Engineer: The target is a serine/threonine protein kinase from Pseudomonas, possibly just one domain of it.

Target sequence: MNSIELAKRLLEEGCNPSKYAIGSRGGASDAFYLSRRGAQWQVCYTERGQDLQPIYISDSESQACDFFFQYIMAMRHDHCVGFFKSKGNAVALDHELRELGVLSWSDQIPYGGEHDPRYRVFVTGKEIFVAREALGVVPRRDTGA

Starting minibinder: QEEEEELYRRALALLARAAEGGKREGESDSEFDRRVETAAVAALRRIVDAGELTEEEKEAVRELFASSDRYYRLYEVLQ

Modelled complex:
Amino acid sequence: MNSIELAKRLLEEGCNPSKYAIGSRGGASDAFYLSRRGAQWQVCYTERGQDLQPIYISDSESQACDFFFQYIMAMRHDHCVGFFKSKGNAVALDHELRELGVLSWSDQIPYGGEHDPRYRVFVTGKEIFVAREALGVVPRRDTGA
Amino acid sequence: QEEEEELYRRALALLARAAEGGKREGESDSEFDRRVETAAVAALRRIVDAGELTEEEKEAVRELFASSDRYYRLYEVLQ
Repeated sequence: MNSIELAKRLLEEGCNPSKYAIGSRGGASDAFYLSRRGAQWQVCYTERGQDLQPIYISDSESQACDFFFQYIMAMRHDHCVGFFKSKGNAVALDHELRELGVLSWSDQIPYGGEHDPRYRVFVTGKEIFVAREALGVVPRRDTGA
Repeated sequence: QEEEEELYRRALALLARAAEGGKREGESDSEFDRRVETAAVAALRRIVDAGELTEEEKEAVRELFASSDRYYRLYEVLQ
């Protein structure tokens, strides 16, 4: 496949676009990056504005795109569908998703410090499409605003 | 779909532009991450304040940043 088709297919497969970038080097930070350098296509990880050693190099766009597709598809792609101050709201959303047959998981982040956390609810891969259809606007927020 | 790809690319480019040049001499990872976050927050606020995003576009960008391992604080700029 070519790089235009690659970008479309990754989104269609429920990949998280924050995990990867395709095109010019300046299109990503902290992501896997497919870029063209002269006659070569390279796959590398960009961390804090710097490319690490390439993990794949090819003169063929098709080979590089096929490699990148498989590489990104092998990763876990989580999508936040709930972002709450209230743990109870996160538990309620998890229950709602479970009733729909959608697997979910949750975390707690020290957003405003250890005494001001946030509770996030995630779905994985193509489950994002099911969640958007069922929930409407994601991520869901605390009610009562 | 092409508009969705472009929107994600533009939003992620805020982080990439802020990260340009990498860490400065003597800068720790923490200092770099804070500098990038600060610059990206400022850039996103200017875009929001200028009215350059529809509510639908804000929704998509919220979803993207809420999922982030490092930059989920950008989510709150769009509230």

Analyst: Every structure and binding outcome here is a computed prediction, not a measurement.

Engineer: Quick check on binder substitutions A66R and Y72M together: gain, loss, or wash?

Analyst: A large predicted loss. In the template, our best design so far, A66 nestles against the target's C80, F83 and P139, while Y72 meets its I109 and Y111. Arginine may be too bulky, but the mutant has no reliable pose, and neither substitution can be singled out.

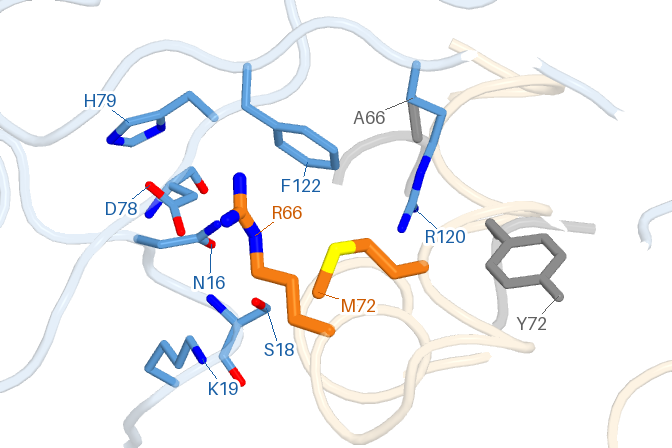
A66R and Y72M overlaid on the template's pose near target H79, R120 and F122, with old side chains gray, new ones orange and target residues blue. Throughout, dashed lines are the polar contacts of just the one model drawn; the description keeps to bonds found in a majority of the models.

Engineer: Is E5V bad news for binding?

Analyst: No, the prediction improves, and this becomes the template. Valine gives up glutamate's hydrogen bond to the target's K8 backbone but still touches A7 and L11, a nonpolar patch that probably suits an uncharged side chain. Binder E4 now reaches L11 too.

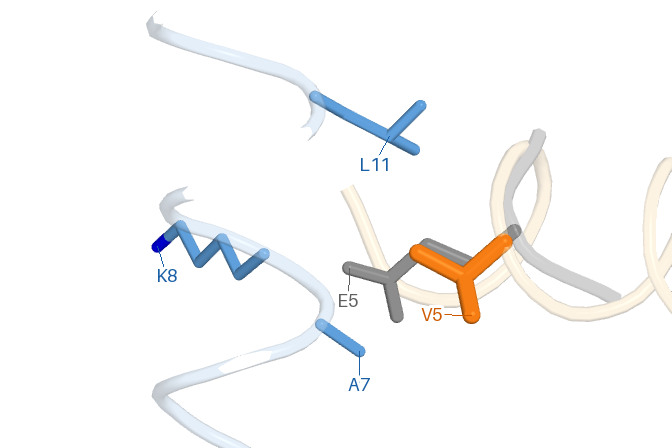
E5V beside target A7, K8 and L11.

Engineer: How would you describe the impact of L12I?

Analyst: Strongly negative, the prediction says. The side chain moves from the target's S18 to A28 and S29, and binder Y8 loses target L11. Isoleucine branches closer to the backbone, which may shift how the first helix sits.

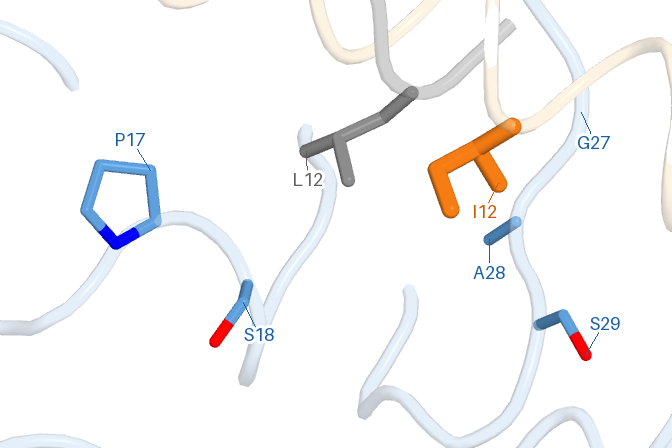
L12I with target S18, A28 and S29.

Engineer: Y72F with R73I: gain, loss, or wash?

Analyst: A heavy predicted loss, with no trustworthy pose. Both original residues lean on the target's Y111, and R73 hydrogen-bonds to its backbone. Isoleucine's side chain cannot do that, though Y72's missing hydroxyl could also matter.

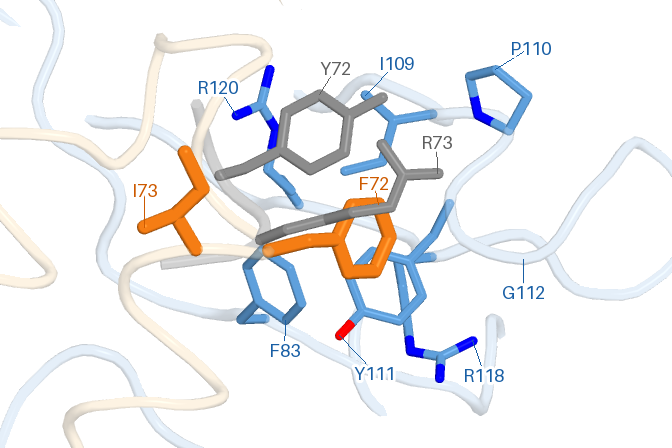
Y72F and R73I overlaid on the template's pose near target I109 and Y111.

Engineer: Does S67E hurt binding?

Analyst: Yes, badly, in the model. Glutamate keeps serine's hydrogen bond to the target's C80 backbone and adds contacts with N16 and H79, but binder E4 and Y8 lose target L11. Accommodating a longer, charged residue may displace the binder.

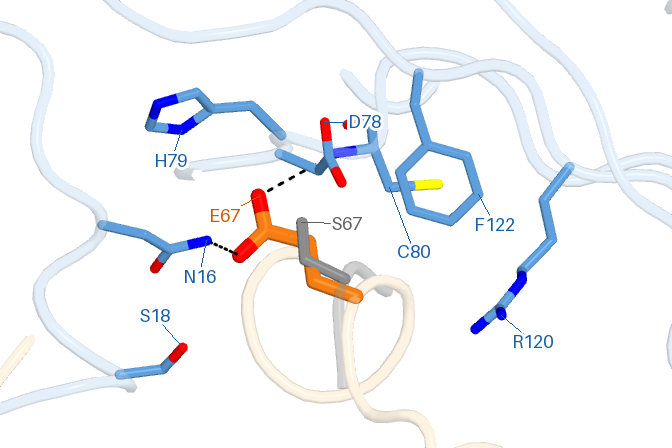
S67E among target N16, H79 and C80.

Engineer: What is the effect of R62V plus E63N?

Analyst: Predicted to be very negative. Binder R62 only grazes target P139, whereas E63 forms a salt bridge with target R132 and touches V138. Losing that charge pair is a plausible cause, but the substitutions come together and yield no dependable pose.

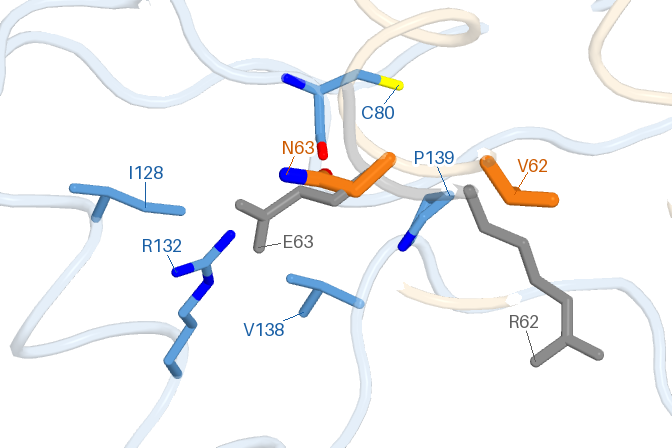
R62V and E63N near target R132, V138 and P139.

Engineer: D29L: gain, loss, or wash?

Analyst: A large predicted loss. Leucine still touches the target's R48 but loses aspartate's salt bridge, and the first helix's contacts rearrange. A greasy side chain may be a poor neighbour for that arginine.

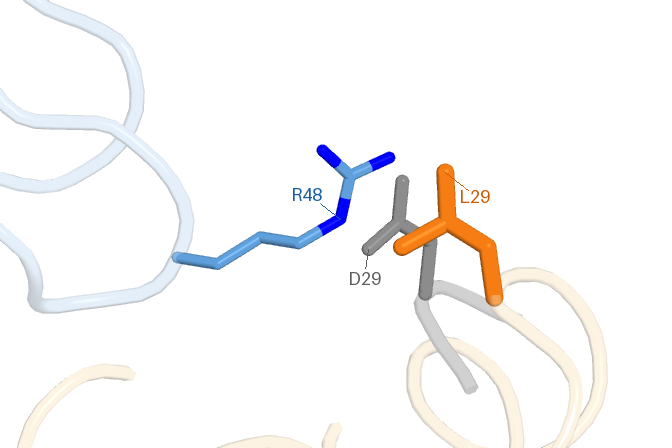
D29L beside target R48.

Engineer: Is A16E bad news?

Analyst: Yes, predicted binding falls sharply. Alanine fits against the target's G27 and A28. Glutamate trades that for a salt bridge with target R25, and binder L12 loses target S18. Close approach to this loop seems worth more than a charge pair.

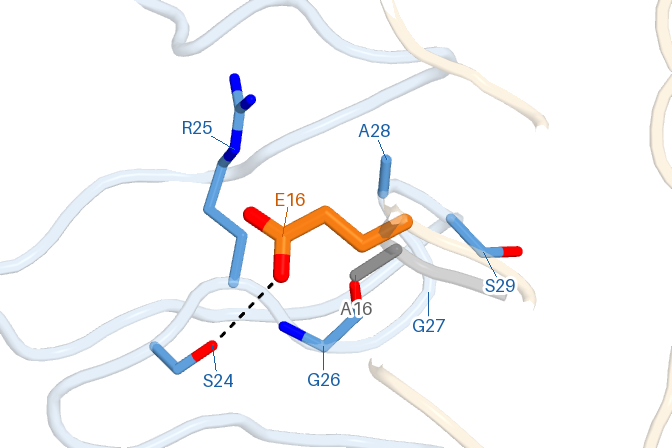
A16E near target R25, G27 and A28.

Engineer: How would you rate V5Y with L15V?

Analyst: Positive, as modelled, and both enter the template. Tyrosine keeps the target's A7, leaves L11 and reaches Y20 and I22, hydrogen-bonding to the I22 backbone. Binder position 15 has no lasting target contact either way. The ring's reach is an appealing explanation, but neither substitution is tested alone.

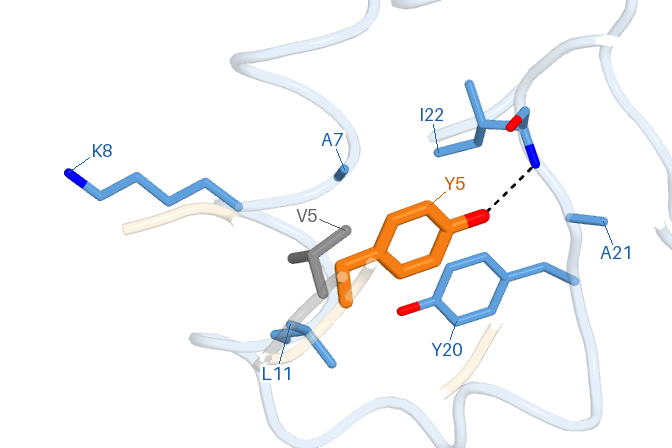
V5Y with target A7, L11, Y20 and I22.

Engineer: Y8V: gain, loss, or wash?

Analyst: A predicted loss. Tyrosine spans the target's L11 and P17, while valine reaches only P17. Binder Y5 also lets go of target I22, so the ring at 8 may help position its neighbour.

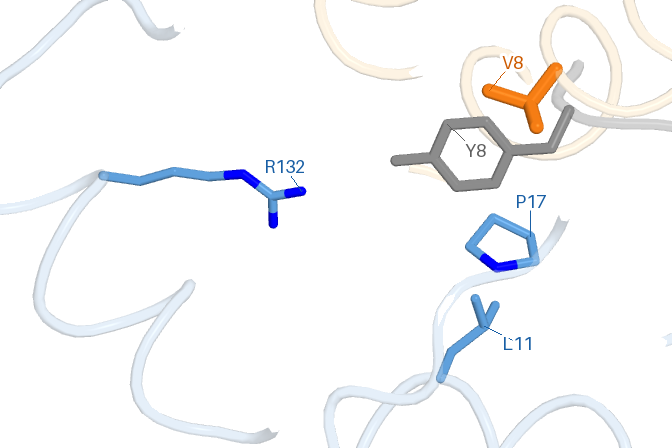
Y8V near target L11 and P17.

Engineer: Are Q1S and D29L together bad for binding?

Analyst: Yes, the prediction is far worse. Binder position 1 has no stable target contact before or after, and leucine again forfeits the salt bridge to target R48. That echoes D29L alone.

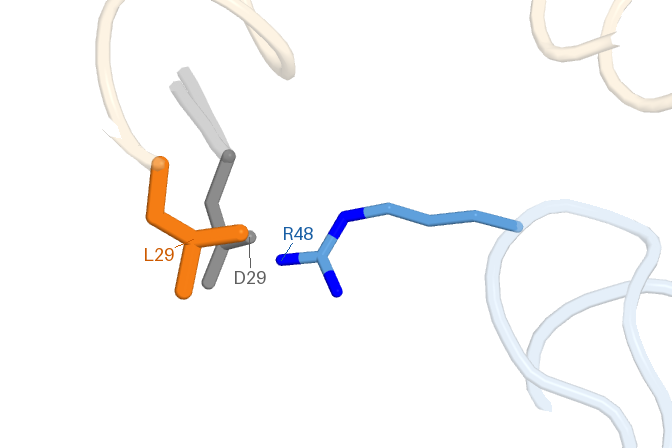
D29L facing target R48.

Engineer: What impact does K23P with D29L have?

Analyst: A strongly negative one, computationally. Lysine and proline both merely brush the target's R48, while L29 touches it without pairing charges. Given its earlier showing, leucine is the likelier culprit.

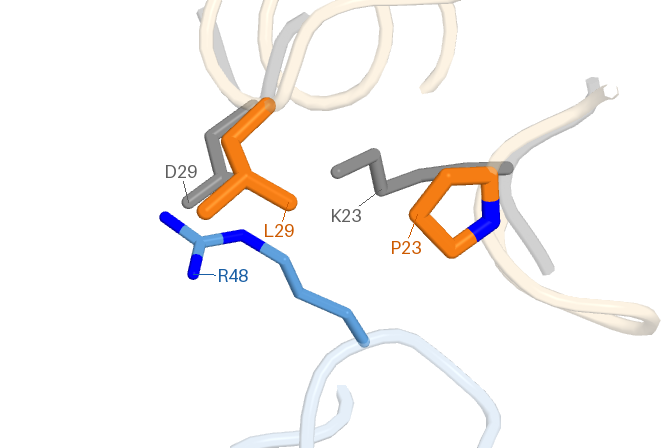
K23P and D29L around target R48.

Engineer: Y8V with K23P: gain, loss, or wash?

Analyst: A predicted loss, much like Y8V alone. Valine again misses the target's L11, and binder Y5 stops resting against target Y20 and I22. Proline only skims target R48 and Q50.

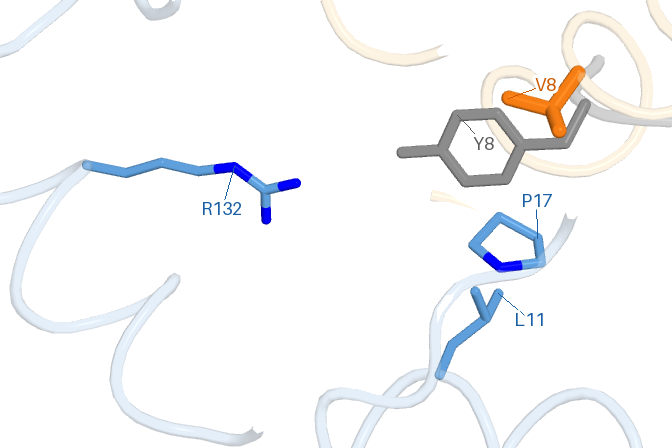
Y8V with target L11 and P17.

Engineer: Is K23P alone bad news?

Analyst: No, it is predicted to be neither good nor bad, so the template stays. This binder loop position hardly meets the target's R48, and proline adds just a faint touch on Q50. That points to D29L and Y8V as the trouble in those pairs.

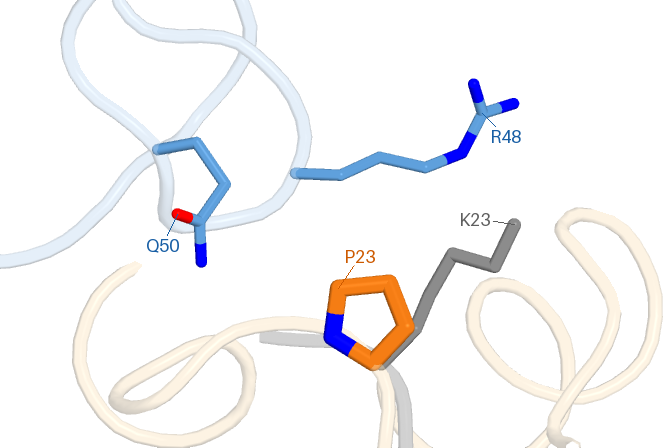
K23P near target R48 and Q50.

Engineer: How would you describe the impact of D29N?

Analyst: Negligible in the prediction, and the template is unchanged. Asparagine stays against the target's R48 without the salt bridge, so losing that bridge cannot by itself explain leucine's penalty. A small polar side chain seems to be what counts.

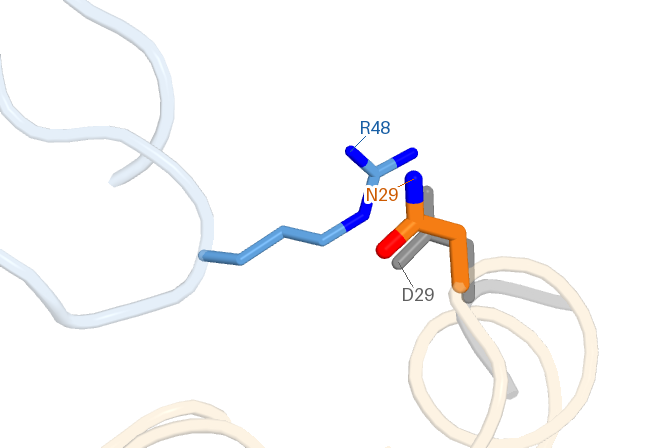
D29N beside target R48.

Engineer: Y8R and Y72W: gain, loss, or wash?

Analyst: A predicted loss. Arginine abandons the target's L11 and P17 and sits near R132, another positive charge. Tryptophan keeps target I109 and Y111 but loses F83, which Y72 touches in this template. Either substitution could contribute.

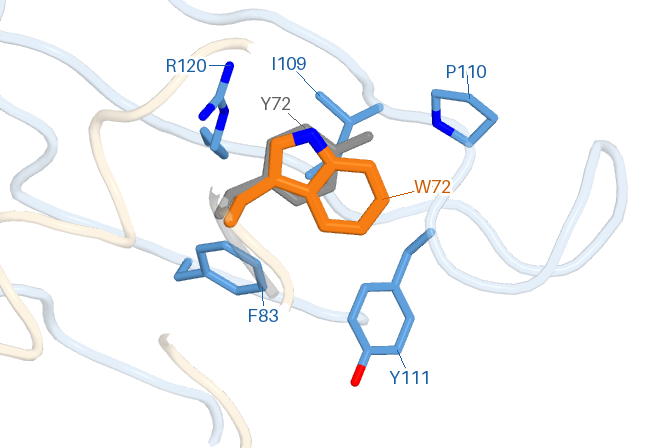
Y72W among target F83, I109 and Y111.

Engineer: Does E4F with F32D harm binding?

Analyst: Yes, severely, by prediction. F4 loses E4's contact with target L11, and binder Y5 slips from target A7 and Y20. D32 replaces an aromatic contact on target R48 with a salt bridge, which does not rescue the pair. Their separate effects are unknown.

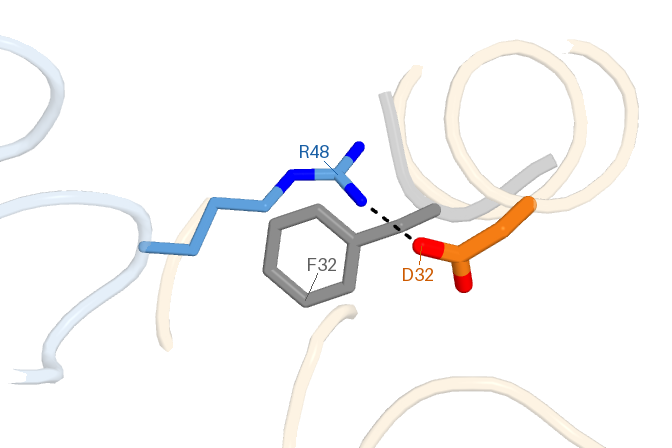
F32D next to target R48.

Engineer: What is the effect of D29Y plus L53I?

Analyst: Very negative, as computed. Tyrosine loses steady contact with the target's R48, and binder Y5 leaves target A7 and Y20. Binder position 53 makes no regular target contact with either residue. This fits a preference for small polar residues at 29, though L53I could disturb the fold.

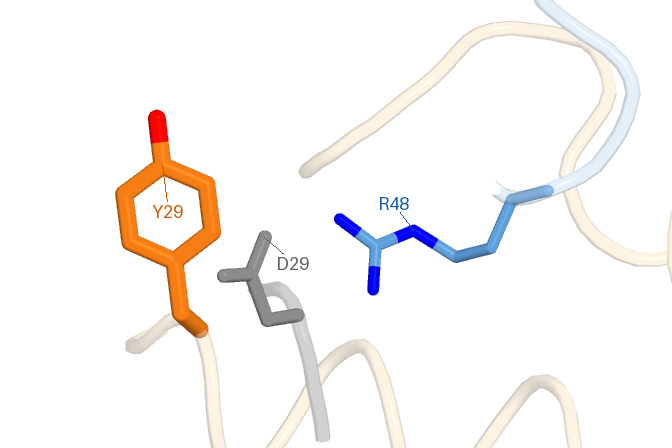
D29Y near target R48.

Engineer: D29L alone on the current template: gain, loss, or wash?

Analyst: A large predicted loss again. Leucine touches target R48 without the salt bridge, while binder Y5 shifts from target A7 and Y20 to L11 and P17. The contacts don't explain how the effect travels that far.

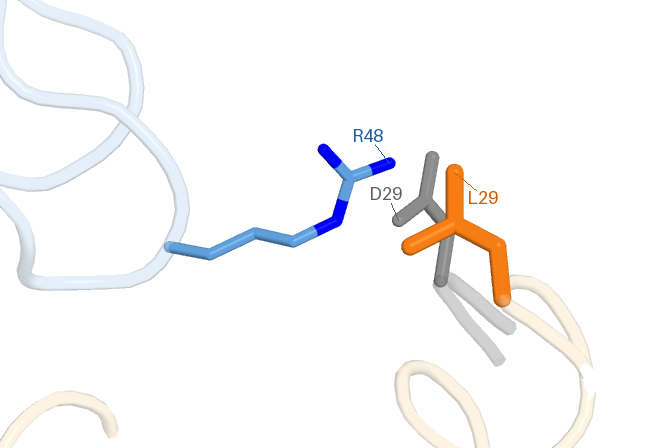
D29L against target R48.

Engineer: Which design comes out best overall?

Analyst: The one carrying E5Y, reached through valine, and L15V. It has a confidently modelled interface and is predicted to bind far better than the start.

Its sequence: QEEEYELYRRALALVARAAEGGKREGESDSEFDRRVETAAVAALRRIVDAGELTEEEKEAVRELFASSDRYYRLYEVLQ

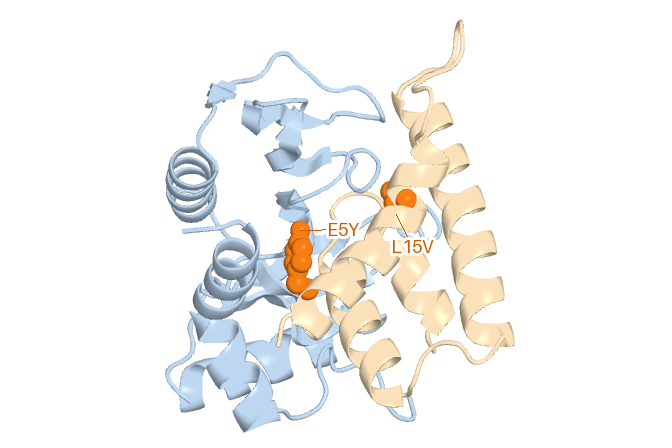
The final complex, with the target pale blue, the binder pale orange and side chains that differ from the start as orange spheres.

Engineer: What does this target want from a binder?

Analyst: On the binder's first helix, the predictions favor tyrosine at 5 reaching target A7, Y20 and I22, tyrosine at 8 covering L11 and P17, leucine at 12 against S18, and alanine at 16 beside G27 and A28. Facing target R48, they favor aspartate or asparagine at 29, with F32 and D33 alongside.

They also favor serine at 67 by the target's C80. On evidence from paired substitutions only, keep binder E63 opposite target R132, A66 against C80 and P139, and Y72 and R73 on Y111. Binder position 23 tolerates proline.

Avoid large hydrophobic residues at binder position 29, valine at 8, isoleucine at 12, and glutamate at 16 or 67. Added salt bridges or hydrogen bonds do not guarantee better predicted binding, especially when existing nonpolar contacts are lost.